# Substitution by substitution: a nanobody against a phage protein

The target is a phage protein, or possibly one domain of it: MSIFEQFRHYLATARLIDGFTVQMVTWIEQKGDGGKAQYMVFQPSGGTGRLDDLSADDNVQVILVSGQNDPQPVIQRAQEILDYVAAHPDDDCLNAVFNLGGMPTPIPTQENRYIIRLLFRCTS

The starting binder is a nanobody (VHH) of 116 residues: EVQLVESGGGLVQPGRSLTLSCAASGFISSSYSVGWYRQAPGKQRELVAAIYRGFTFYADSVKGRFTISRDNAKNSIYLQMNSLRPEDTALYYCAAIRSEDLTSYWGQGTQVTVSS

Folding the sequences together gives this model.
């Protein structure tokens, strides 16, 4: 199980993925729901934001994708995730978890959605 | 801008193999995930396999049967599909998706039909 799959489990145990369509590595917009689905995409973070001698493979990126024209639920969930990680820097599988870079400004997409990209350092 | 063109689809019998190819034009930086997606009639498009910064990911339904690869010199992405099953029948798309803002480029798709 990769480190970013372990991080998904870490968030799932805290019920922080509830209400989101979870996707791994890439994002695929689902059709037919009027743009209401919101997504959480888990990726390895490649080569940016290195804080020490550890490889980029130890970094996990979580991309929250809002419903169309509805960014507030993902902004709120992003803050809840940051707060949870600050309070729970490990679990049964992860020896250390901490956020890199804090809360970013939401970025619009071509699909009239907003994304928030959170970056974490994870060791197991 | 990236343009993607798939090829290699066709009609095959169960248990046989196919190789899909995706020729990319334009620059695909390391911030893009590249991959293969499929859509069967009446179903949502789903990820089959992807490469992002050297990491590969496979849908559970294809693990051990399909292999994704990339040839940077030819700017091409491949999907080796072994032990094909009727449930693999779908329109297969190549895509490149930028992680920073989810900008995406899609091919038009190549049909794979597995039936006797």
């Amino acid at each position: 199980m990769s480190i970013f799959e372990q991080f998904r489990h870490y968030l799932a145990t805290a019920r922080l993925i509830d209400g989101f369509t979870v996707q791994m590595v890439t994002w695929i917009e689902q059709k037919g729901d009027g743009g209401k689905a919101q997504y959480m995409v888990f990726q390895p973070s490649g080569g940016t934001g290195r804080l020490d001698d550890l490889s980029a493979d130890d970094n996990v990126q979580v991309i929250l994708v809002s419903g169309q024209n509805d960014p507030q639920p993902v902004i709120q969930r992003a803050q809840e995730i940051l707060d949870y990680v600050a309070a729970h820097p490990d679990d049964d599988c992860l020896n250390a978890v901490f956020n890199l870079g804090g809360m970013p400004t939401p970025i619009p997409t071509q699909e009239n959605r907003y994304i928030i990209r959170l970056l974490f350092r994870c060791t197991s | 801008e990236v343009q993607l063109v798939e090829s290699g689809g066709g009609l095959v019998q169960p248990g046989r193999s196919l190789t899909l190819s995706c020729a990319a034009s334009g620059f695909i930086s390391s911030s893009y995930s590249v991959g293969w997606y499929r859509q069967a009639p009446g179903k949502q498009r789903e990820l089959v396999a992807a490469i992002y910064r050297g990491f590969t990911f496979y849908a559970d339904s294809v693990k051990g049967r399909f292999t994704i690869s990339r040839d940077n010199a030819k700017n091409s992405i491949y999907l080796q599909m072994n032990s094909l099953r009727p449930e693999d029948t779908a329109l297969y798309y190549c895509a490149a998706i930028r992680s920073e803002d989810l900008t995406s480029y899609w091919g038009q798709g190549t049909q794979v039909t597995v039936s006797s």

The site on the target includes a run from Met24 to Gln30, a patch around Gln43 and Pro44, and the strand residues Ile63, Ile115 and Arg117. Numbering is sequential along each chain and follows no antibody scheme. All structures and outcomes here are computed, so experiments might show something different.

The nanobody starts out using all three of its binding loops, or CDRs. Ser33 in CDR1 rests on target Thr26. In CDR2, Tyr52, Arg53, Phe55 and Phe57 cover target Met24, Val25, Gln43, Pro44 and Gly46. Leu102 in CDR3 sits against target Trp27, Ile63 and Ile115. The framework joins in too, with Tyr37, Gln44 and Arg45 meeting the target between Thr26 and Lys31. Every substitution below is made in the binder, on the best design so far.

## Trial 1: Phe55, Phe57 and Ser99

The model says that Phe55 to Ile, Phe57 to Val and Ser99 to Gln together leave the interface about as strong as before. In CDR3, Ser99 only grazes the target, whereas Gln99 hydrogen-bonds to target Thr26, Gln43 and the backbone of Trp27. Ile55 keeps target Pro44 and adds Phe4. However, the smaller Val57 gives up target Met24, and binder Tyr37 loses its hydrogen bond to target Thr26. Gains and losses may cancel, and the starting design stays.

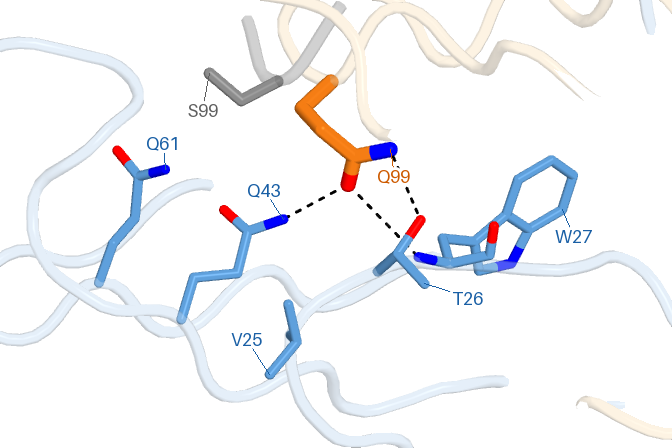
Ser99 to Gln, with the old side chain in gray, the new one in orange, and target residues including Thr26, Trp27 and Gln43 in blue. These views use one predicted model apiece and draw its polar contacts as dashes; some don't hold up in repeat predictions, and the text doesn't count them.

## Trial 2: Asp101 and Leu102

Within CDR3, changing Asp101 to Ser and Leu102 to Ile decreases predicted affinity. Position 101 has little contact with the target in either form. Ile102 keeps target Trp27 and Ile115 but trades Ile63 for Thr109. The binder also shifts, bringing its Asp60 close to the like charge of target Glu5. Isoleucine branches nearer the backbone than leucine and may fit this hydrophobic patch less well, though its effect is not isolated. Neither substitution is kept.

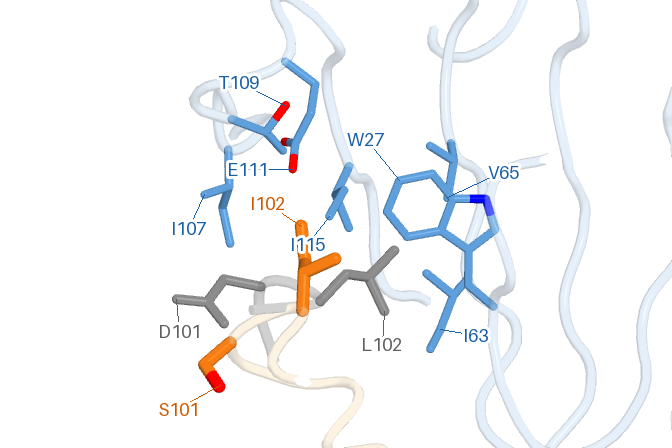
Leu102 to Ile and Asp101 to Ser, with target Trp27, Ile63, Thr109 and Ile115.

## Trial 3: Tyr52, Ser99 and Glu100

For Tyr52 to Phe, Ser99 to Tyr and Glu100 to Phe, the predicted binding outlook is strongly negative. Tyr99 lies against target Thr26, Trp27, Gln43 and Ile63, and Phe100 reaches target Ile107, where the old residues made only glancing contact. Meanwhile Phe52 loses target Val25, and binder Leu102 loses target Ile63. The new rings may crowd CDR3, but the contacts do not readily explain so large a drop. The set is discarded.

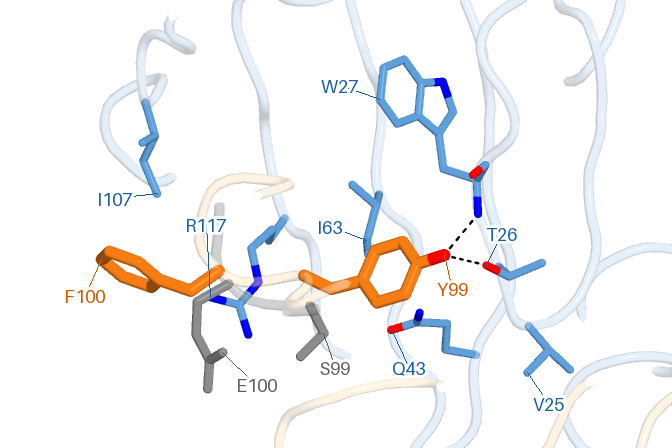
Ser99 to Tyr and Glu100 to Phe, with target Thr26, Trp27, Gln43, Ile63 and Ile107.

## Trial 4: Tyr52

With Tyr52 to Phe alone, computed binding comes out about equal to that of the best design so far. The ring still covers target Gln43 and Pro44, though no longer Val25, and binder Ser99 gains a hydrogen bond to target Gln61. The hydroxyl seems dispensable, which points to the CDR3 substitutions as the likely problem in trial 3. Tyr52 stays.

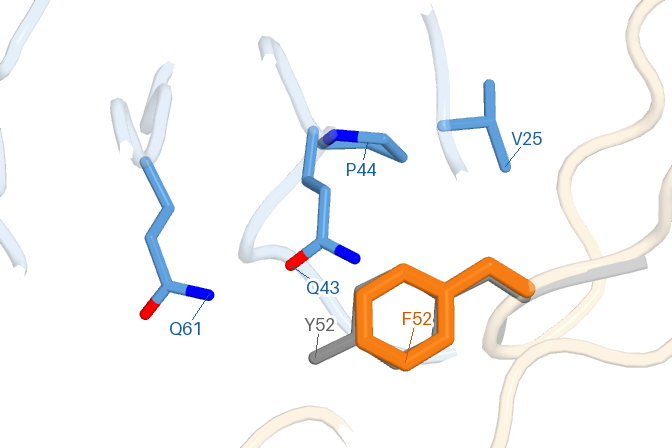
Tyr52 to Phe, with target Val25, Gln43, Pro44 and Gln61.

## Trial 5: Tyr52, Phe57 and Glu100

The model says that Tyr52 to Asp, Phe57 to Thr and Glu100 to Tyr greatly weaken the interface. The variant cannot be placed reliably on the target, so there are no new contacts to read. Small polar side chains replace the CDR2 rings that covered target Met24, Val25 and Pro44. Losing that nonpolar cover is a plausible cause, although Tyr100 may contribute. None is carried forward.

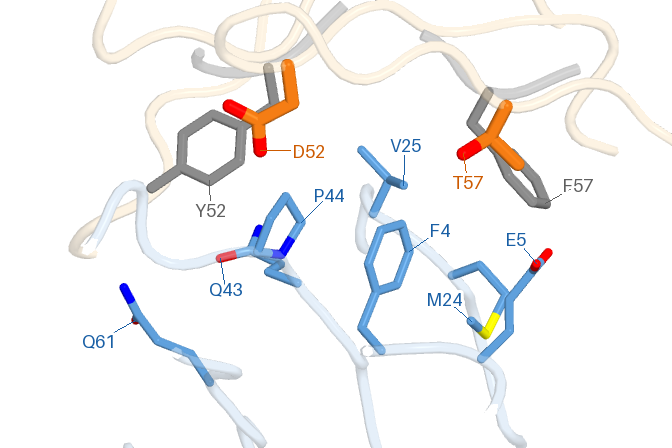
Tyr52 to Asp and Phe57 to Thr, with target Met24, Val25, Gln43 and Pro44.

## Trial 6: Ser99 and Glu100

Changing Ser99 to Gly and Glu100 to Gln sharply decreases predicted affinity, and the pair is dropped. Both original residues merely brush the target around Arg117, and the variant has no dependable bound structure, so contacts offer no explanation. One possibility is that glycine makes CDR3 too flexible to hold its binding shape.

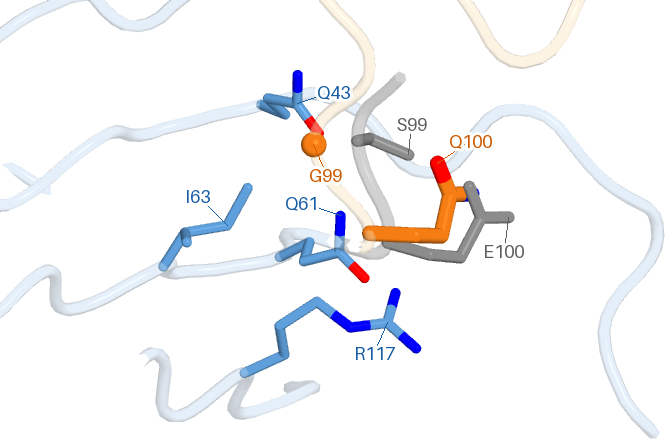
Ser99 to Gly and Glu100 to Gln, with target Gln43, Gln61, Ile63 and Arg117.

## Trial 7: Arg53

The expected effect of Arg53 to Lys on binding is neutral. Arginine at this CDR2 position leans on target Gly46, and lysine leans on neighboring Ser45 instead. Both are long, flexible and positive, which may be why they serve about equally. Arg53 stays.

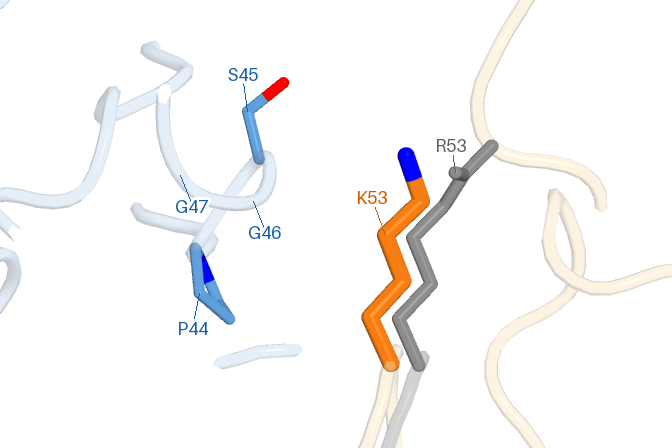
Arg53 to Lys, with target Pro44, Ser45, Gly46 and Gly47.

## Trial 8: Arg53 and Ser99

With Arg53 to His and Ser99 to Asn, modelled binding comes out level with the best design so far. The shorter His53 largely lets go of target Gly46, and binder Gln44 loses its hydrogen bond to the backbone of target Lys31. In return, Asn99 hydrogen-bonds to target Gln43, and the binder backbone at 99 and 100 bonds to target Arg117. As in trial 1, new hydrogen bonds bring no net gain, perhaps because polar groups must give up water to form them. The design is unchanged.

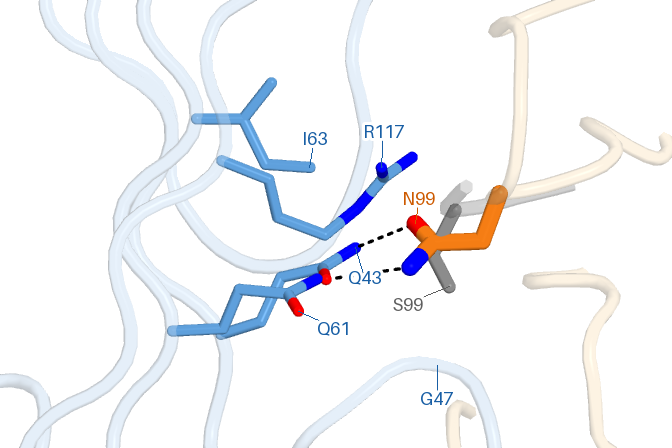
Ser99 to Asn, with target Gln43, Gln61, Ile63 and Arg117.

## Trial 9: Tyr52 and Ser99

According to the model, Tyr52 to Gln with Ser99 to Thr weakens the interface. Gln52 makes a hydrogen bond to the backbone of target Pro44 but loses the ring's broad contact with Val25, Gln43 and Pro44. Thr99, like serine, hardly engages the target. The missing ring is the likelier cause, in line with trial 5, though neither trial isolates it. Both substitutions are set aside.

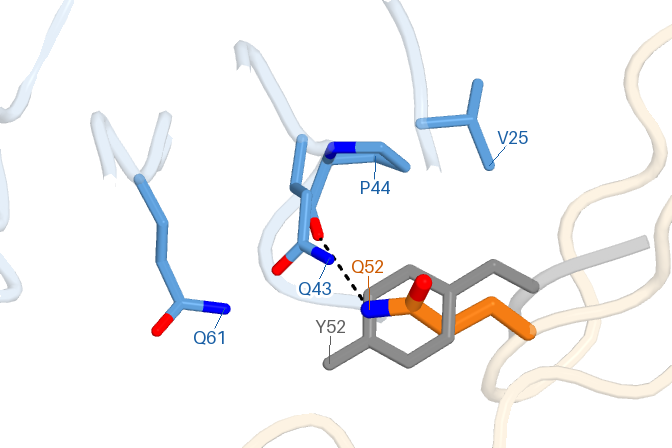
Tyr52 to Gln, with target Val25, Gln43, Pro44 and Gln61.

## Trial 10: Tyr52, Glu100 and Leu102

Changing Tyr52 to Phe, Glu100 to Pro and Leu102 to Phe increases predicted affinity. Phe102 keeps leucine's contacts with target Trp27, Ile63 and Ile115 and extends to Thr26. The backbone of Pro100 hydrogen-bonds to target Arg117, which glutamate only skimmed, while Phe52 covers the same surface as tyrosine. Elsewhere, binder Ile97 meets target Thr26, binder Phe57 meets target Phe4, and binder Lys63 forms a salt bridge with target Glu5.

The ring at 102 may fill the hydrophobic patch better, and proline may steady the loop, but their shares cannot be separated. All three substitutions are carried forward.

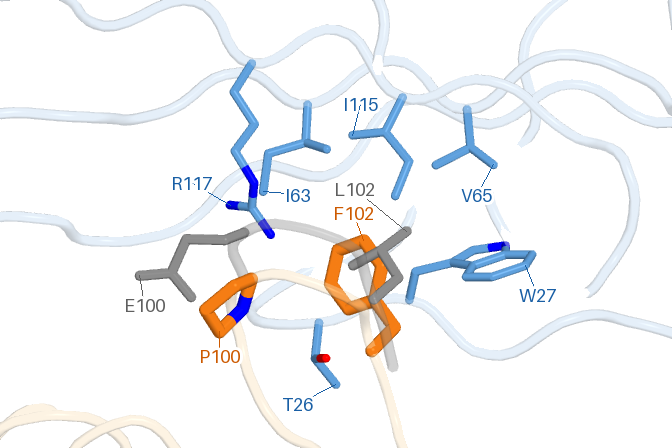
Leu102 to Phe and Glu100 to Pro, with target Thr26, Trp27, Ile63, Ile115 and Arg117.

## Trial 11: Phe52

For the reversal Phe52 to Tyr, the predicted binding outlook is neutral. Either ring lies on target Val25, Gln43 and Pro44. This agrees with trial 4 and suggests that the gain in trial 10 comes from CDR3. Phe52 is retained.

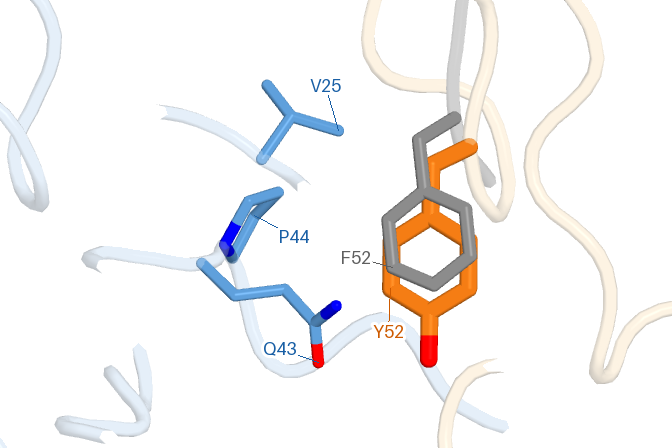
Phe52 to Tyr, with target Val25, Gln43 and Pro44.

## Trial 12: Ser99, Pro100 and Phe102

With Ser99 to Tyr, Pro100 to Phe and Phe102 to Asp, computed binding comes out far weaker than for the best design so far. In that design, Ser99 hydrogen-bonds to target Gln43, and the backbone at 99 and 100 holds target Arg117. The variant yields no trustworthy arrangement to compare. Asp102 would put a charge against target Trp27, Ile63 and Ile115, which is probably costly, but Tyr99 and Phe100 also accompany the large loss in trial 3. All three are rejected.

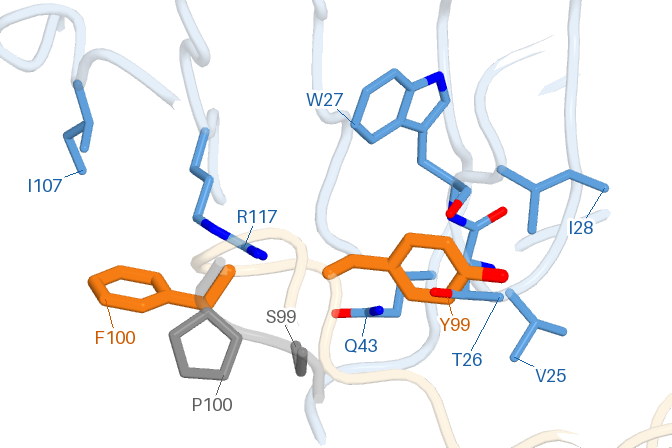
Ser99 to Tyr and Pro100 to Phe, laid onto the earlier design's pose, with target Thr26, Trp27, Gln43, Ile107 and Arg117.

## Trial 13: Ile97

The model says that Ile97 to Ser severely weakens the interface, leaving the binder's placement uncertain. Ile97 touches only target Thr26, which seems too little to explain the loss. Its branched, nonpolar side chain may also support CDR3 from the base of the loop. Ile97 stays.

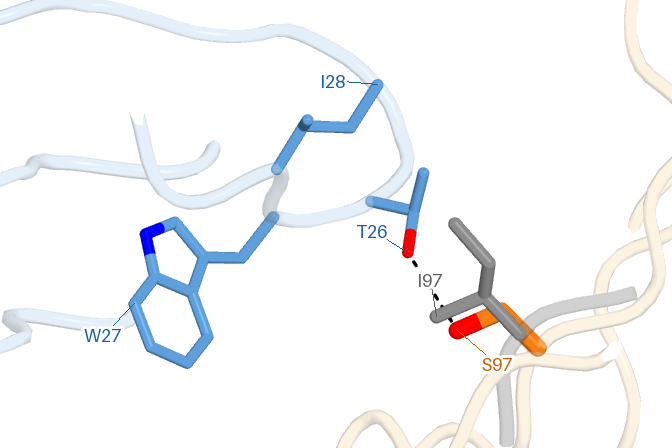
Ile97 to Ser, with target Thr26, Trp27 and Ile28.

## Trial 14: Phe102

Within CDR3, Phe102 to Tyr increases predicted affinity and is carried forward. The ring remains on target Trp27, Ile63 and Ile115 but leaves Thr26. Binder Ser33 and Leu47 gain contact with target Thr26 and Val25, respectively, while hydrogen bonds involving backbone are both made and lost. The new hydroxyl has no evident partner, so the benefit may come from a subtle reseating of the binder.

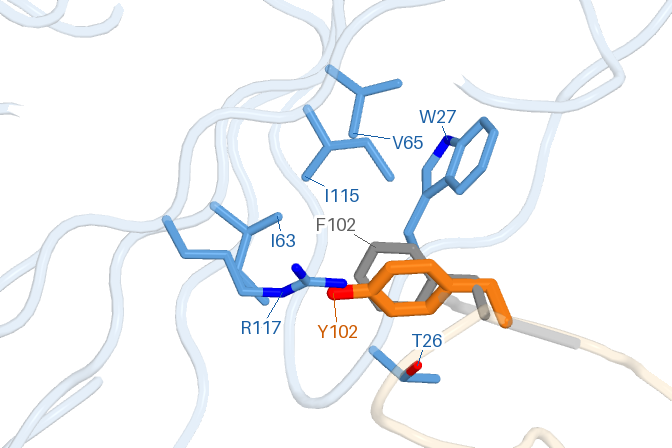
Phe102 to Tyr, with target Trp27, Ile63, Ile115 and Arg117.

## Trial 15: Phe55 and Ser99

For Phe55 to His and Ser99 to Asp, the predicted binding outlook is positive. His55 keeps a ring on target Pro44 and adds a hydrogen bond to target Asp57, which phenylalanine's side chain cannot make. Asp99 preserves the hydrogen bond to target Gln43 and forms a salt bridge with target Arg117. Binder Tyr102 now also rests against that arginine and hydrogen-bonds to it. Each new side chain finds a complementary partner, so either or both may be responsible. Both are kept.

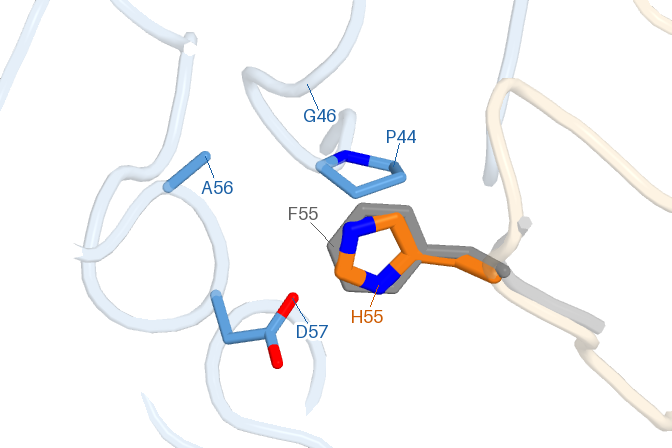
Phe55 to His, with target Pro44, Gly46, Ala56 and Asp57.

## Trial 16: Phe57, Ile97 and Asp99

With Phe57 to Tyr, Ile97 to Leu and Asp99 to Ile, modelled binding comes out far weaker than for the best design so far. No reliable complex emerges, so only the old contacts offer clues. Isoleucine cannot reproduce aspartate's bonds to target Gln43 and Arg117. Leu97 reshapes a position already seen to be sensitive, and Tyr57 adds a hydroxyl to a ring that sat among target Phe4, Glu5, Met24 and Val25. Any of these could matter, and none is kept.

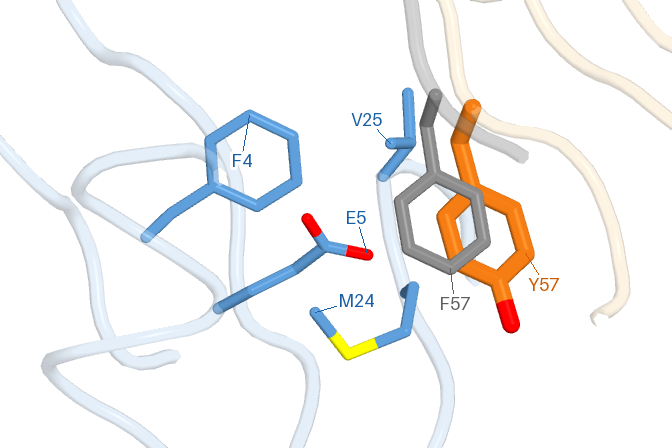
Phe57 to Tyr, with target Phe4, Glu5, Met24 and Val25.

## The final design

The best design overall comes from trial 15: EVQLVESGGGLVQPGRSLTLSCAASGFISSSYSVGWYRQAPGKQRELVAAIFRGHTFYADSVKGRFTISRDNAKNSIYLQMNSLRPEDTALYYCAAIRDPDYTSYWGQGTQVTVSS

It differs from the start by Tyr52 to Phe, Phe55 to His, Ser99 to Asp, Glu100 to Pro and Leu102 to Tyr. It is predicted to bind far better than the starting nanobody, and its interface is modelled with confidence.

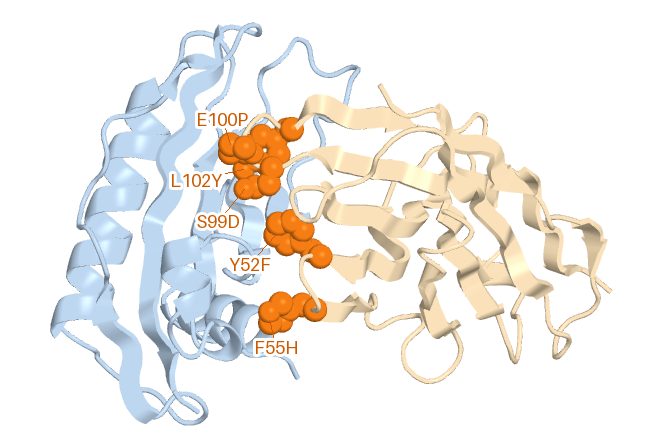
The whole final complex, with the target in pale blue, the binder in pale orange, and the side chains that differ from the start as orange spheres.

## What this target wants from a binder

In CDR3, the predictions favor an aromatic residue at 102 against target Trp27, Ile63 and Ile115, with tyrosine ahead of phenylalanine, and they favor keeping Ile97 beside target Thr26. Single substitutions support both Tyr102 and Ile97. The predictions also favor Asp99, paired with target Gln43 and Arg117, and Pro100, whose backbone meets the same arginine, although both are tested only alongside other changes.

In CDR2, they favor rings over the largely nonpolar surface of target Met24, Val25 and Pro44: Phe or Tyr at 52, Phe at 57, and at 55 a histidine that can also bond to target Asp57. Binder position 53 is more tolerant, accepting lysine with little change.

The designs predicted to bind worse replace the ring at 52 with a smaller polar side chain, put serine at 97, put Ile or Asp at 102, or carry Gly, Thr, Tyr or Ile at 99. Apart from Ser97, these warnings come from combined substitutions and are less certain. Extra contacts alone do not secure a gain: the predictions favor keeping the hydrophobic patches covered while matching the polar and charged target residues beside them.